# Tuning a nanobody against a DUF305 protein

Our starting design is a nanobody whose three CDR loops rest on a largely helical face of the target, a DUF305 domain-containing protein from Micromonospora.

Here is the target: MIGGLDRVFLHAMTAHQERTLAIVRVAPQRIRQPGLRTLVAAVEATETDEVAQAREWLRAAGPDPGGHRHEHPDPSGAPDPVSRLRDTPAAGYDAVLVAVLVAQQRQAAELARAHLALAASPAVRDLARRIDESRTAQIRLLSALPVARVAP

And here is the nanobody: QVQLQESGGGLVQAGGSLRLSCAASGRTPRIFRMGWFRQAPGKEREFVAAILVGFDETNYADSVKGRFTISRDNAKNTVYLQMNSLKPEDTAVYYCAAQRTFSSSTRYDYWGQGTQVTVSS

A model of the two together, with the target as the first chain:
């Protein structure tokens, strides 16, 4: 059912989602704004479910030909987001978290959007479409938070 | 596990008003969206209104815009549906629903038992 490009997408997207999950699993204790806390919890629940689905599809399709189990680290050269958050003082924490999450979700939406034209499996295409839409909506909500408007 | 309980349904004349309440209880998880759906006899359940927890964002079905208002009491984890200018077409069982995930689909994780609203001519 899933094609070769679907496998590449699922591996790349789950690697990206695991990096987002690493961020949102350490973040909640220090969040001050209730809206941000709620959204972060929703991100965690959503991406946990998506990773589980993608892994089930990959498992059902059998082992990868040629060993395509590469991690996809962020090549931007930016500091590790978890370390950046850890080192941020309490007063700036929510703003830094919003910036980190906007960047993560923009990357996820772009990856998903790029796969829409390439997907072989209708189920994988639907997942990619849902990721693009949900991440775009999350960016809008994150950007509308008062803390996100600290600097024009 | 979240538990949802609706109240406030009943019989009302066309043009009248009702206010539905939905109380959410349970330890976890944190709820992202709460909404109302309705189902008339012989019809599929349809979306009525939703509110994002912690935001001022609400959404309404076209058939209820301007007549129904969804609101939330943040302190009580309670969602309300104020239904004004009721029409016989609004007769249905009204269900409260809650969603813990952020998805583009209208997939809700938890559902109440429903409360009957009957609008007579």
């Amino acid at each position: 059912m899933i094609g070769g490009l679907d496998r590449v997408f699922l591996h790349a997207m789950t690697a990206h989602q695991e990096r987002t999950l690493a961020i949102v699993r350490v973040a909640p204790q220090r969040i001050r704004q209730p809206g941000l806390r709620t959204l972060v919890a929703a991100v965690e629940a959503t991406e946990t479910d998506e990773v589980a689905q993608a892994r089930e599809w990959l498992r059902a399709a059998g082992p990868d030909p040629g060993g395509h189990r590469h991690e996809h680290p962020d090549p931007s050269g930016a500091p590790d987001p978890v370390s950046r958050l850890r080192d941020t003082p309490a007063a700036g924490y929510d703003a830094v978290l919003v910036a980190v999450l906007v960047a993560q979700q923009r990357q996820a939406a772009e990856l998903a959007r790029a796969h829409l034209a390439l997907a072989a499996s209708p189920a994988v295409r639907d997942l990619a479409r849902r990721i693009d839409e949900s991440r775009t909506a999350q960016i809008r909500l994150l950007s509308a938070l008062p803390v996100a408007r600290v600097a024009p | 596990q979240v538990q949802l309980q609706e109240s406030g349904g009943g019989l009302v004349q066309a043009g009248g008003s009702l206010r539905l309440s939905c109380a959410a209880s349970g330890r976890t998880p944190r709820i992202f969206r709460m909404g109302w759906f309705r189902q008339a006899p012989g019809k599929e359940r349809e979306f009525v209104a939703a509110i994002l927890v912690g935001f001022d964002e609400t959404n309404y079905a076209d058939s209820v815009k301007g007549r129904f208002t969804i609101s939330r009491d943040n302190a009580k984890n309670t969602v309300y549906l104020q239904m004004n200018s009721l029409k016989p077409e609004d007769t249905a069982v009204y269900y409260c629903a809650a969603q813990r995930t952020f998805s583009s689909s209208t997939r809700y994780d938890y559902w109440g038992q429903g409360t009957q609203v009957t609008v007579s001519s």

Numbering runs sequentially along each chain, with no antibody scheme. Every structure and every shift in binding here is a computed prediction, unchecked by experiment.

In the middle of the site, binder F32, L52, F55 and F102 cover a hydrophobic patch that includes target L39, A42 and L141. Around it, binder E57 forms a salt bridge with target R140, and binder R100 with target D49. Each trial mutates the best design so far, which we call the incumbent.

## 1. S104Y

We begin in CDR3, where binder S104 has no stable contact with the target. With tyrosine there, the design ranks about the same, so serine stays. The ring finds no lasting partner either.

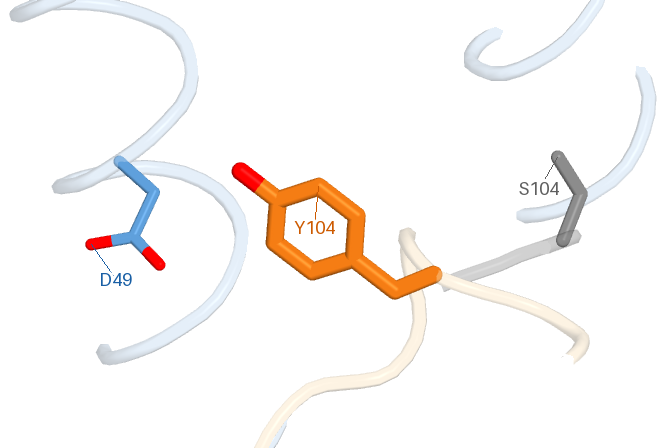
S104Y near target D49, with the old binder laid onto the new pose; the old side chain is gray, the new one orange and target residues blue. In every panel, a dashed line is a polar contact in that particular model; the text counts only contacts that most of the models share.

## 2. S104N

Now the same idle serine becomes asparagine. Again the ranking hardly moves, and the incumbent stands. Asparagine also makes no persistent contact, suggesting that this position lies outside the working interface.

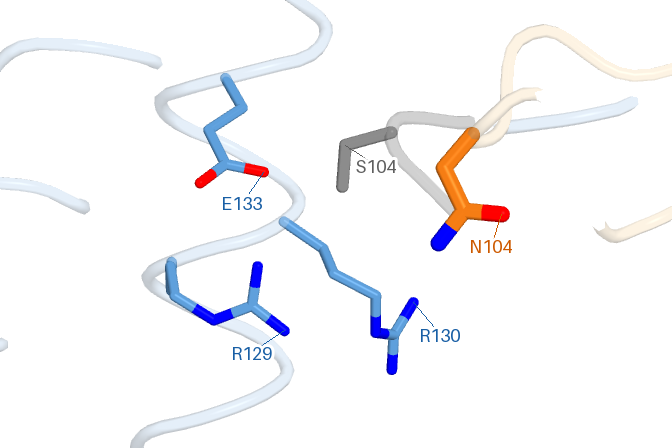
S104N with target R129, R130 and E133.

## 3. F32L

In CDR1, binder F32 rests on target A42, and we swap it for leucine. This ranks better and becomes the incumbent. Leucine keeps that contact, while binder F102 gains target A42 and leaves A137, and binder V53 stops packing against target T38. Perhaps the smaller hydrophobic side chain gives F102 room to settle.

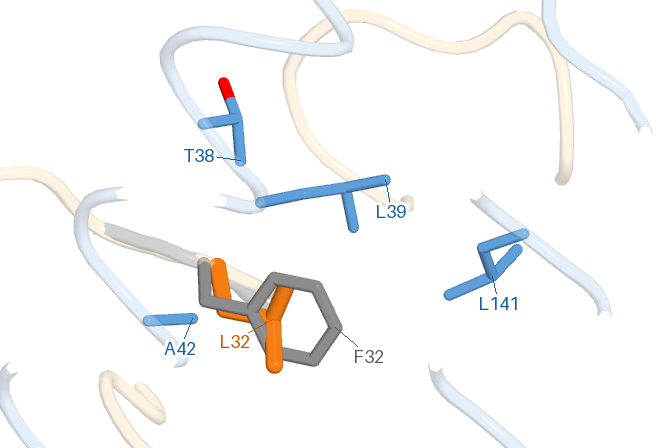
F32L with target T38, L39, A42 and L141.

## 4. R30Y and F55Q

Binder R30 lies against target A41 and the like-charged R37, while binder F55 covers target G35, L39 and L145. They become tyrosine and glutamine. The pair ranks far worse and is discarded. No reliable pose emerges, so we have no new contacts to read. A polar amide may suit that greasy patch poorly, but either mutation could be responsible.

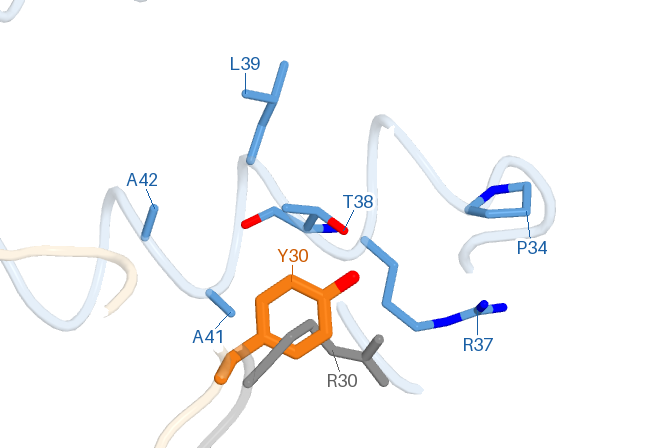
R30Y, laid onto the earlier design's pose, with target residues including R37, T38 and A41.

## 5. I31L and L32F

Binder I31, which grazes target T38, becomes leucine, and binder L32, on target A42, returns to phenylalanine. The result ranks far worse, so we keep neither. L31 still only grazes T38, and F32 touches target L39 and A42. Binder F102 and V53 reverse their contact changes from trial 3. The two rings may compete for A42, though I31L could share the blame.

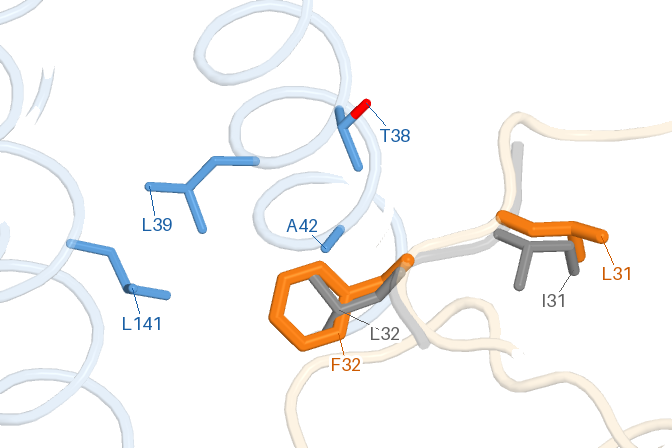
L32F and I31L with target T38, L39, A42 and L141.

## 6. R30A and F102G

Binder R30, against target R37 and A41, becomes alanine. Glycine replaces binder F102, which touches target L39, A42, Q138 and L141 and makes a backbone hydrogen bond to T46. This ranks far worse, and the incumbent holds. The variant cannot be placed with confidence. Losing a ring that spans the hydrophobic patch is the likely cause, although the trial does not isolate it.

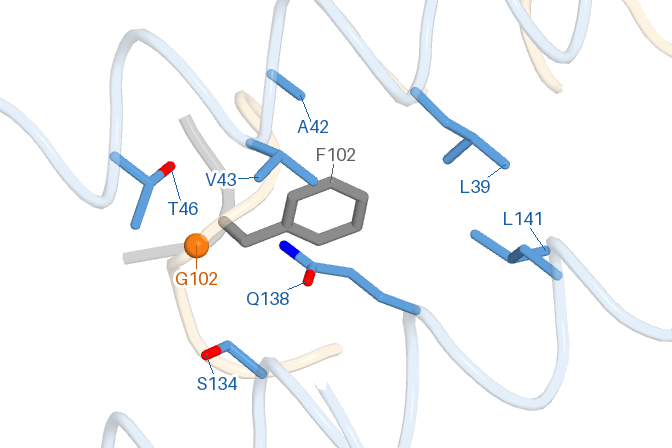
F102G with target residues including L39, A42, T46, Q138 and L141.

## 7. L52I and F55V

Turn to CDR2. Binder L52, on target L141, becomes isoleucine, and binder F55, over target G35, L39 and L145, becomes valine. The design ranks better, and both mutations go forward. I52 keeps L141, while V55 keeps G35 and L39 but gives up L145. Compact, branched side chains may fit more comfortably, but the contacts alone do not explain the gain.

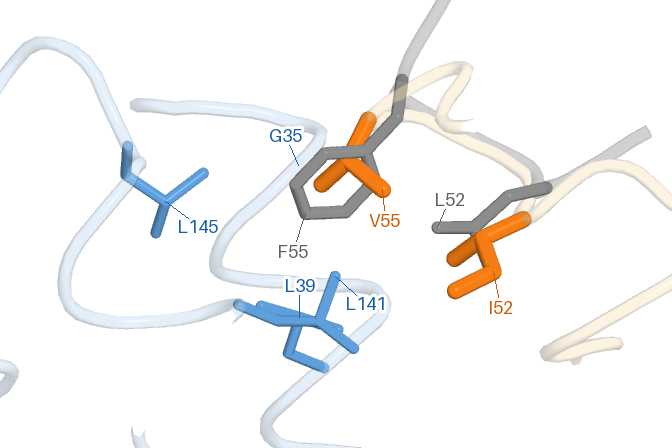
F55V and L52I with target G35, L39, L141 and L145.

## 8. I31Y and R100V

Tyrosine replaces binder I31, at the fringe of target T38, and valine replaces binder R100, the salt-bridge partner of target D49. Together they rank worse and are dropped. Y31 remains marginal, and V100 merely brushes target A42 and A45. The lost charge pair is the simplest explanation, since neither new residue offers much in return.

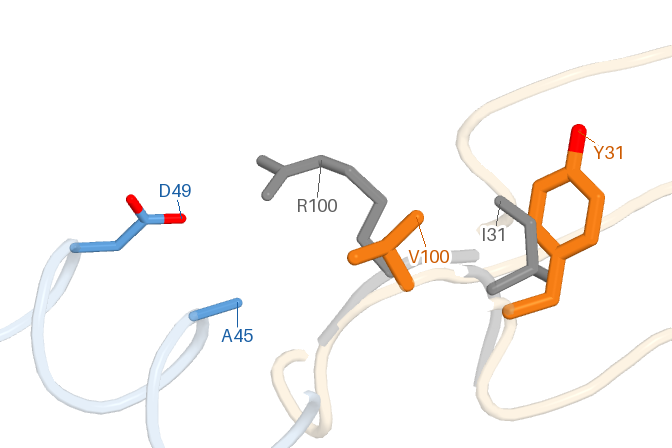
R100V and I31Y with target A45 and D49.

## 9. L32F and T101N

Binder L32, on target A42, becomes phenylalanine, while binder T101, against target A45 and T46, becomes asparagine. The variant ranks worse, leaving the incumbent in place. Both positions keep their contacts, and N101 even adds a hydrogen bond to target D49. So the contacts do not account for the decline, and an extra hydrogen bond is no guarantee of progress.

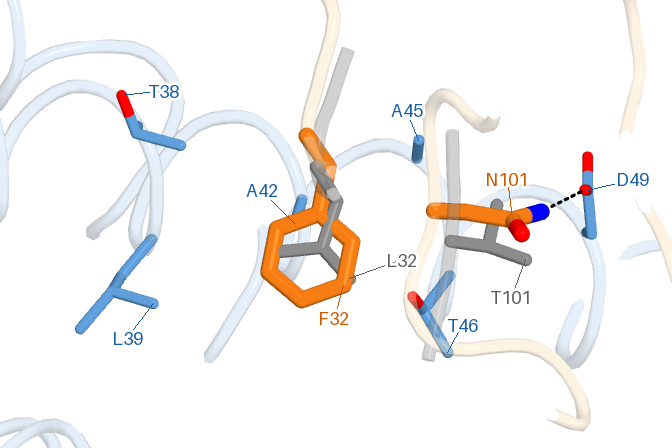
T101N and L32F with target residues including A42, A45, T46 and D49.

## 10. R100Y and T101L

What about two CDR3 neighbors at once? Binder R100, paired with target D49, becomes tyrosine, and binder T101, on target A45 and T46, becomes leucine. This ranks far worse and is set aside. The prediction settles on no trustworthy pose. Plausibly, removing the charge while adding bulk against the helix unseats the loop.

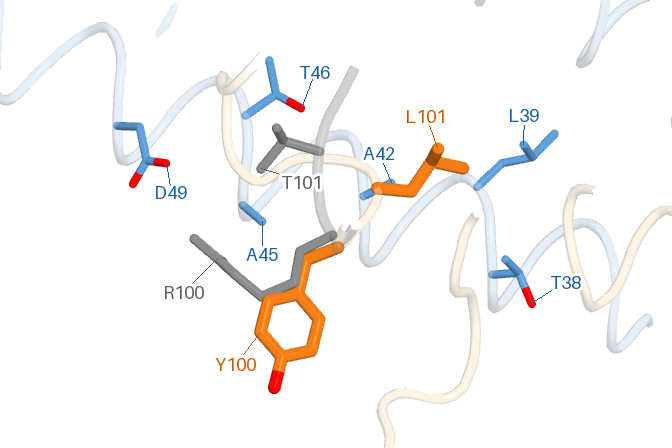
T101L and R100Y, laid onto the earlier design's pose, with target residues including A45, T46 and D49.

## 11. P29D and L32F

Binder P29, which has no regular target partner, becomes aspartate, and binder L32, on target A42, again becomes phenylalanine. The ranking is essentially level, so the incumbent stays. D29 skims target A41, which binder R30 stops packing against. F32 reaches target L39, A42 and L141, and binder F102 gains target V43. The cost of phenylalanine at 32 therefore seems to depend on its surroundings; removing the proline may let the loop accommodate it.

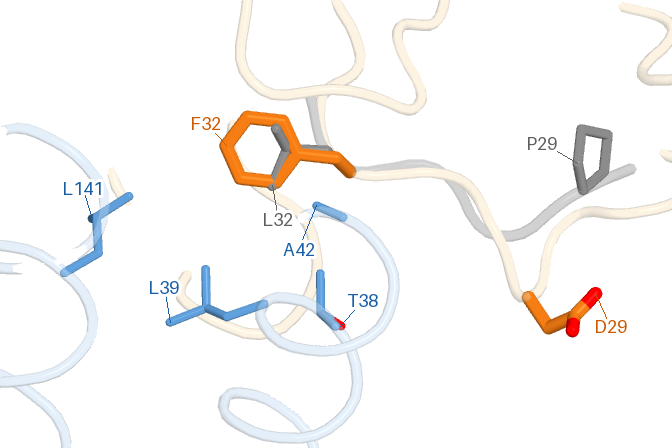
L32F and P29D with target T38, L39, A42 and L141.

## 12. R30D and G54R

Binder R30, beside target R37 and A41, reverses its charge to become aspartate. Binder G54, lightly touching target G35 and T38, becomes arginine. The design ranks far worse, and neither mutation survives. There is no dependable pose to inspect. Aspartate might be expected to attract R37, but it may sacrifice arginine's packing, or position 54 may lack room for a long side chain.

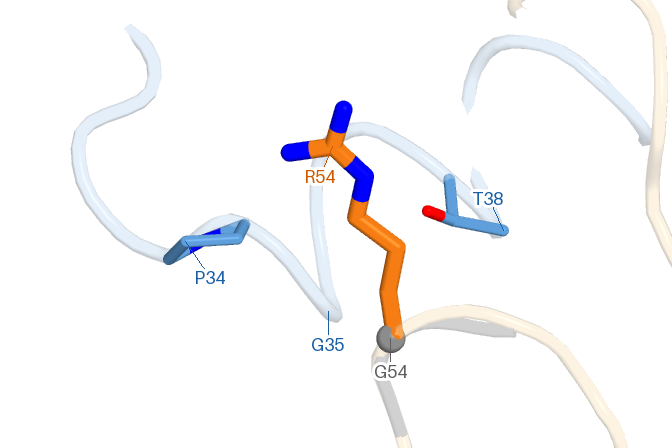
G54R, laid onto the earlier design's pose, with target P34, G35 and T38.

## 13. D56G and S105R

Neither binder D56 in CDR2 nor binder S105 in CDR3 holds a steady contact with the target. They become glycine and arginine. This ranks better, giving us a new incumbent. The new residues make no lasting contacts either, so the interface offers no direct explanation. Altered loop flexibility or a more positive net charge might contribute.

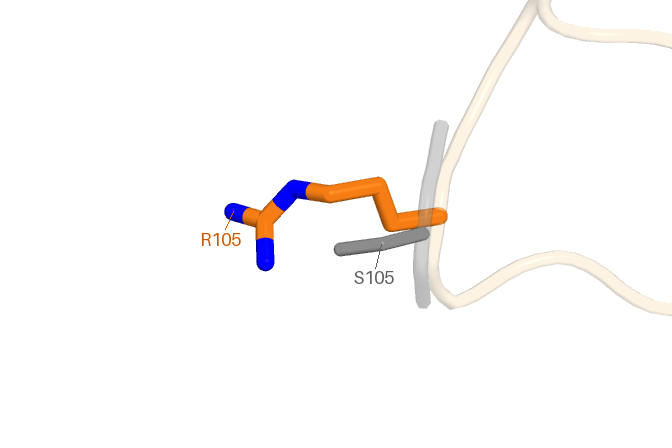
S105R, with no target residue close enough to be drawn.

## 14. R30E and L32R

Glutamate replaces binder R30, against target R37 and A41, and arginine replaces binder L32, on target A42. The combination ranks far worse and is rejected. No convincing pose is found. Burying a charge in the hydrophobic patch would probably be costly, though the loss of R30 may matter too.

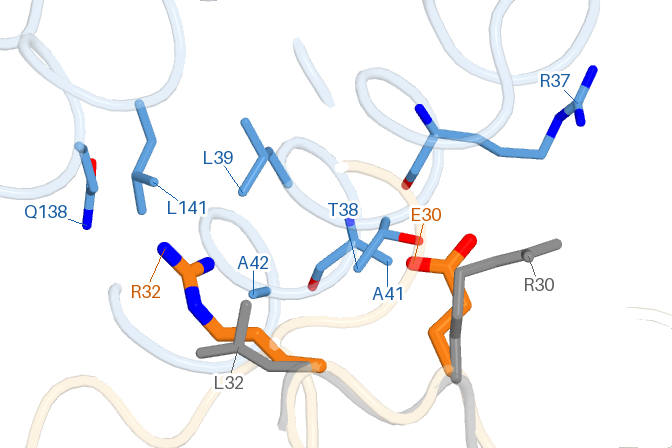
R30E and L32R, laid onto the earlier design's pose, with target residues including R37, L39, A41 and A42.

## 15. S103R

Binder S103, in glancing contact with target T46 and R130, becomes arginine. It ranks about even with the incumbent, which we keep. R103 just reaches target D49 without forming a salt bridge, apparently too little to matter.

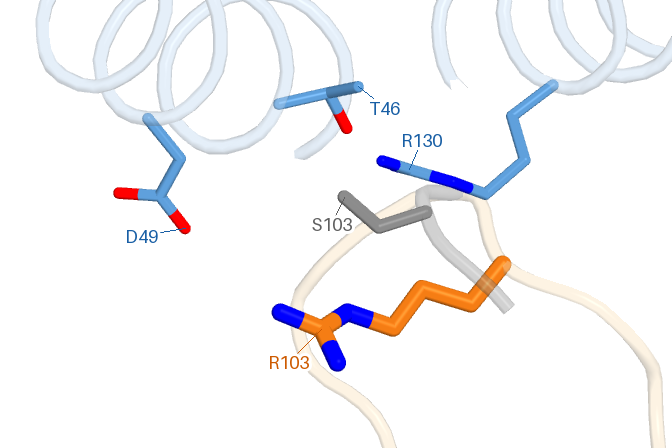
S103R with target T46, D49 and R130.

## What this target wants

The best design comes from trial 13 and carries F32L, L52I, F55V, D56G and S105R. It ranks far better than the start, and its interface is predicted with confidence.

Here is its sequence: QVQLQESGGGLVQAGGSLRLSCAASGRTPRILRMGWFRQAPGKEREFVAAIIVGVGETNYADSVKGRFTISRDNAKNTVYLQMNSLKPEDTAVYYCAAQRTFSSRTRYDYWGQGTQVTVSS

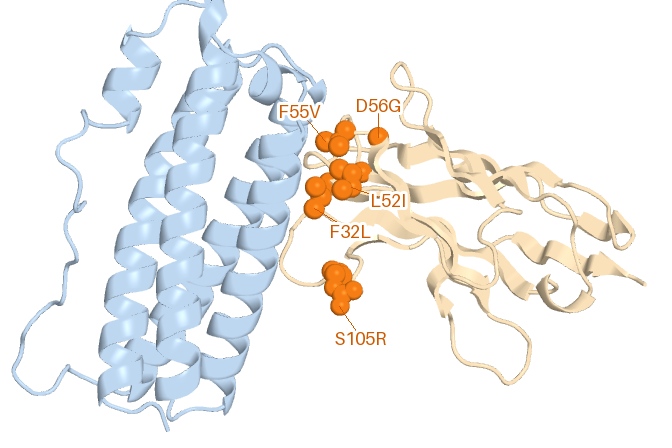
The whole final complex, with the target pale blue, the binder pale orange and side chains that differ from the start as orange spheres.

The predictions favor a hydrophobic center built around one aromatic ring, binder F102, lying on target A42, Q138 and L141. Around it they favor compact aliphatic side chains: binder L32 on target A42, and the jointly tested binder I52 and V55 on target L141, G35 and L39. Binder T101 sits against target A45 and T46, while backbone hydrogen bonds tie binder V53 to target T38 and binder F102 to target T46.

At the rim, the favored design keeps complementary charges, with binder R100 facing target D49 and binder E57, never varied, facing target R140. It also keeps binder R30 despite the nearby target R37. Every design that replaces R30 ranks far worse, though always with a second mutation present.

The predictions argue against stripping the ring from binder position 102, putting polar or charged residues at 32 or 55, crowding 54 or 101, and giving up the salt bridge at 100. Each of those cautions comes from paired mutations, so each remains an inference.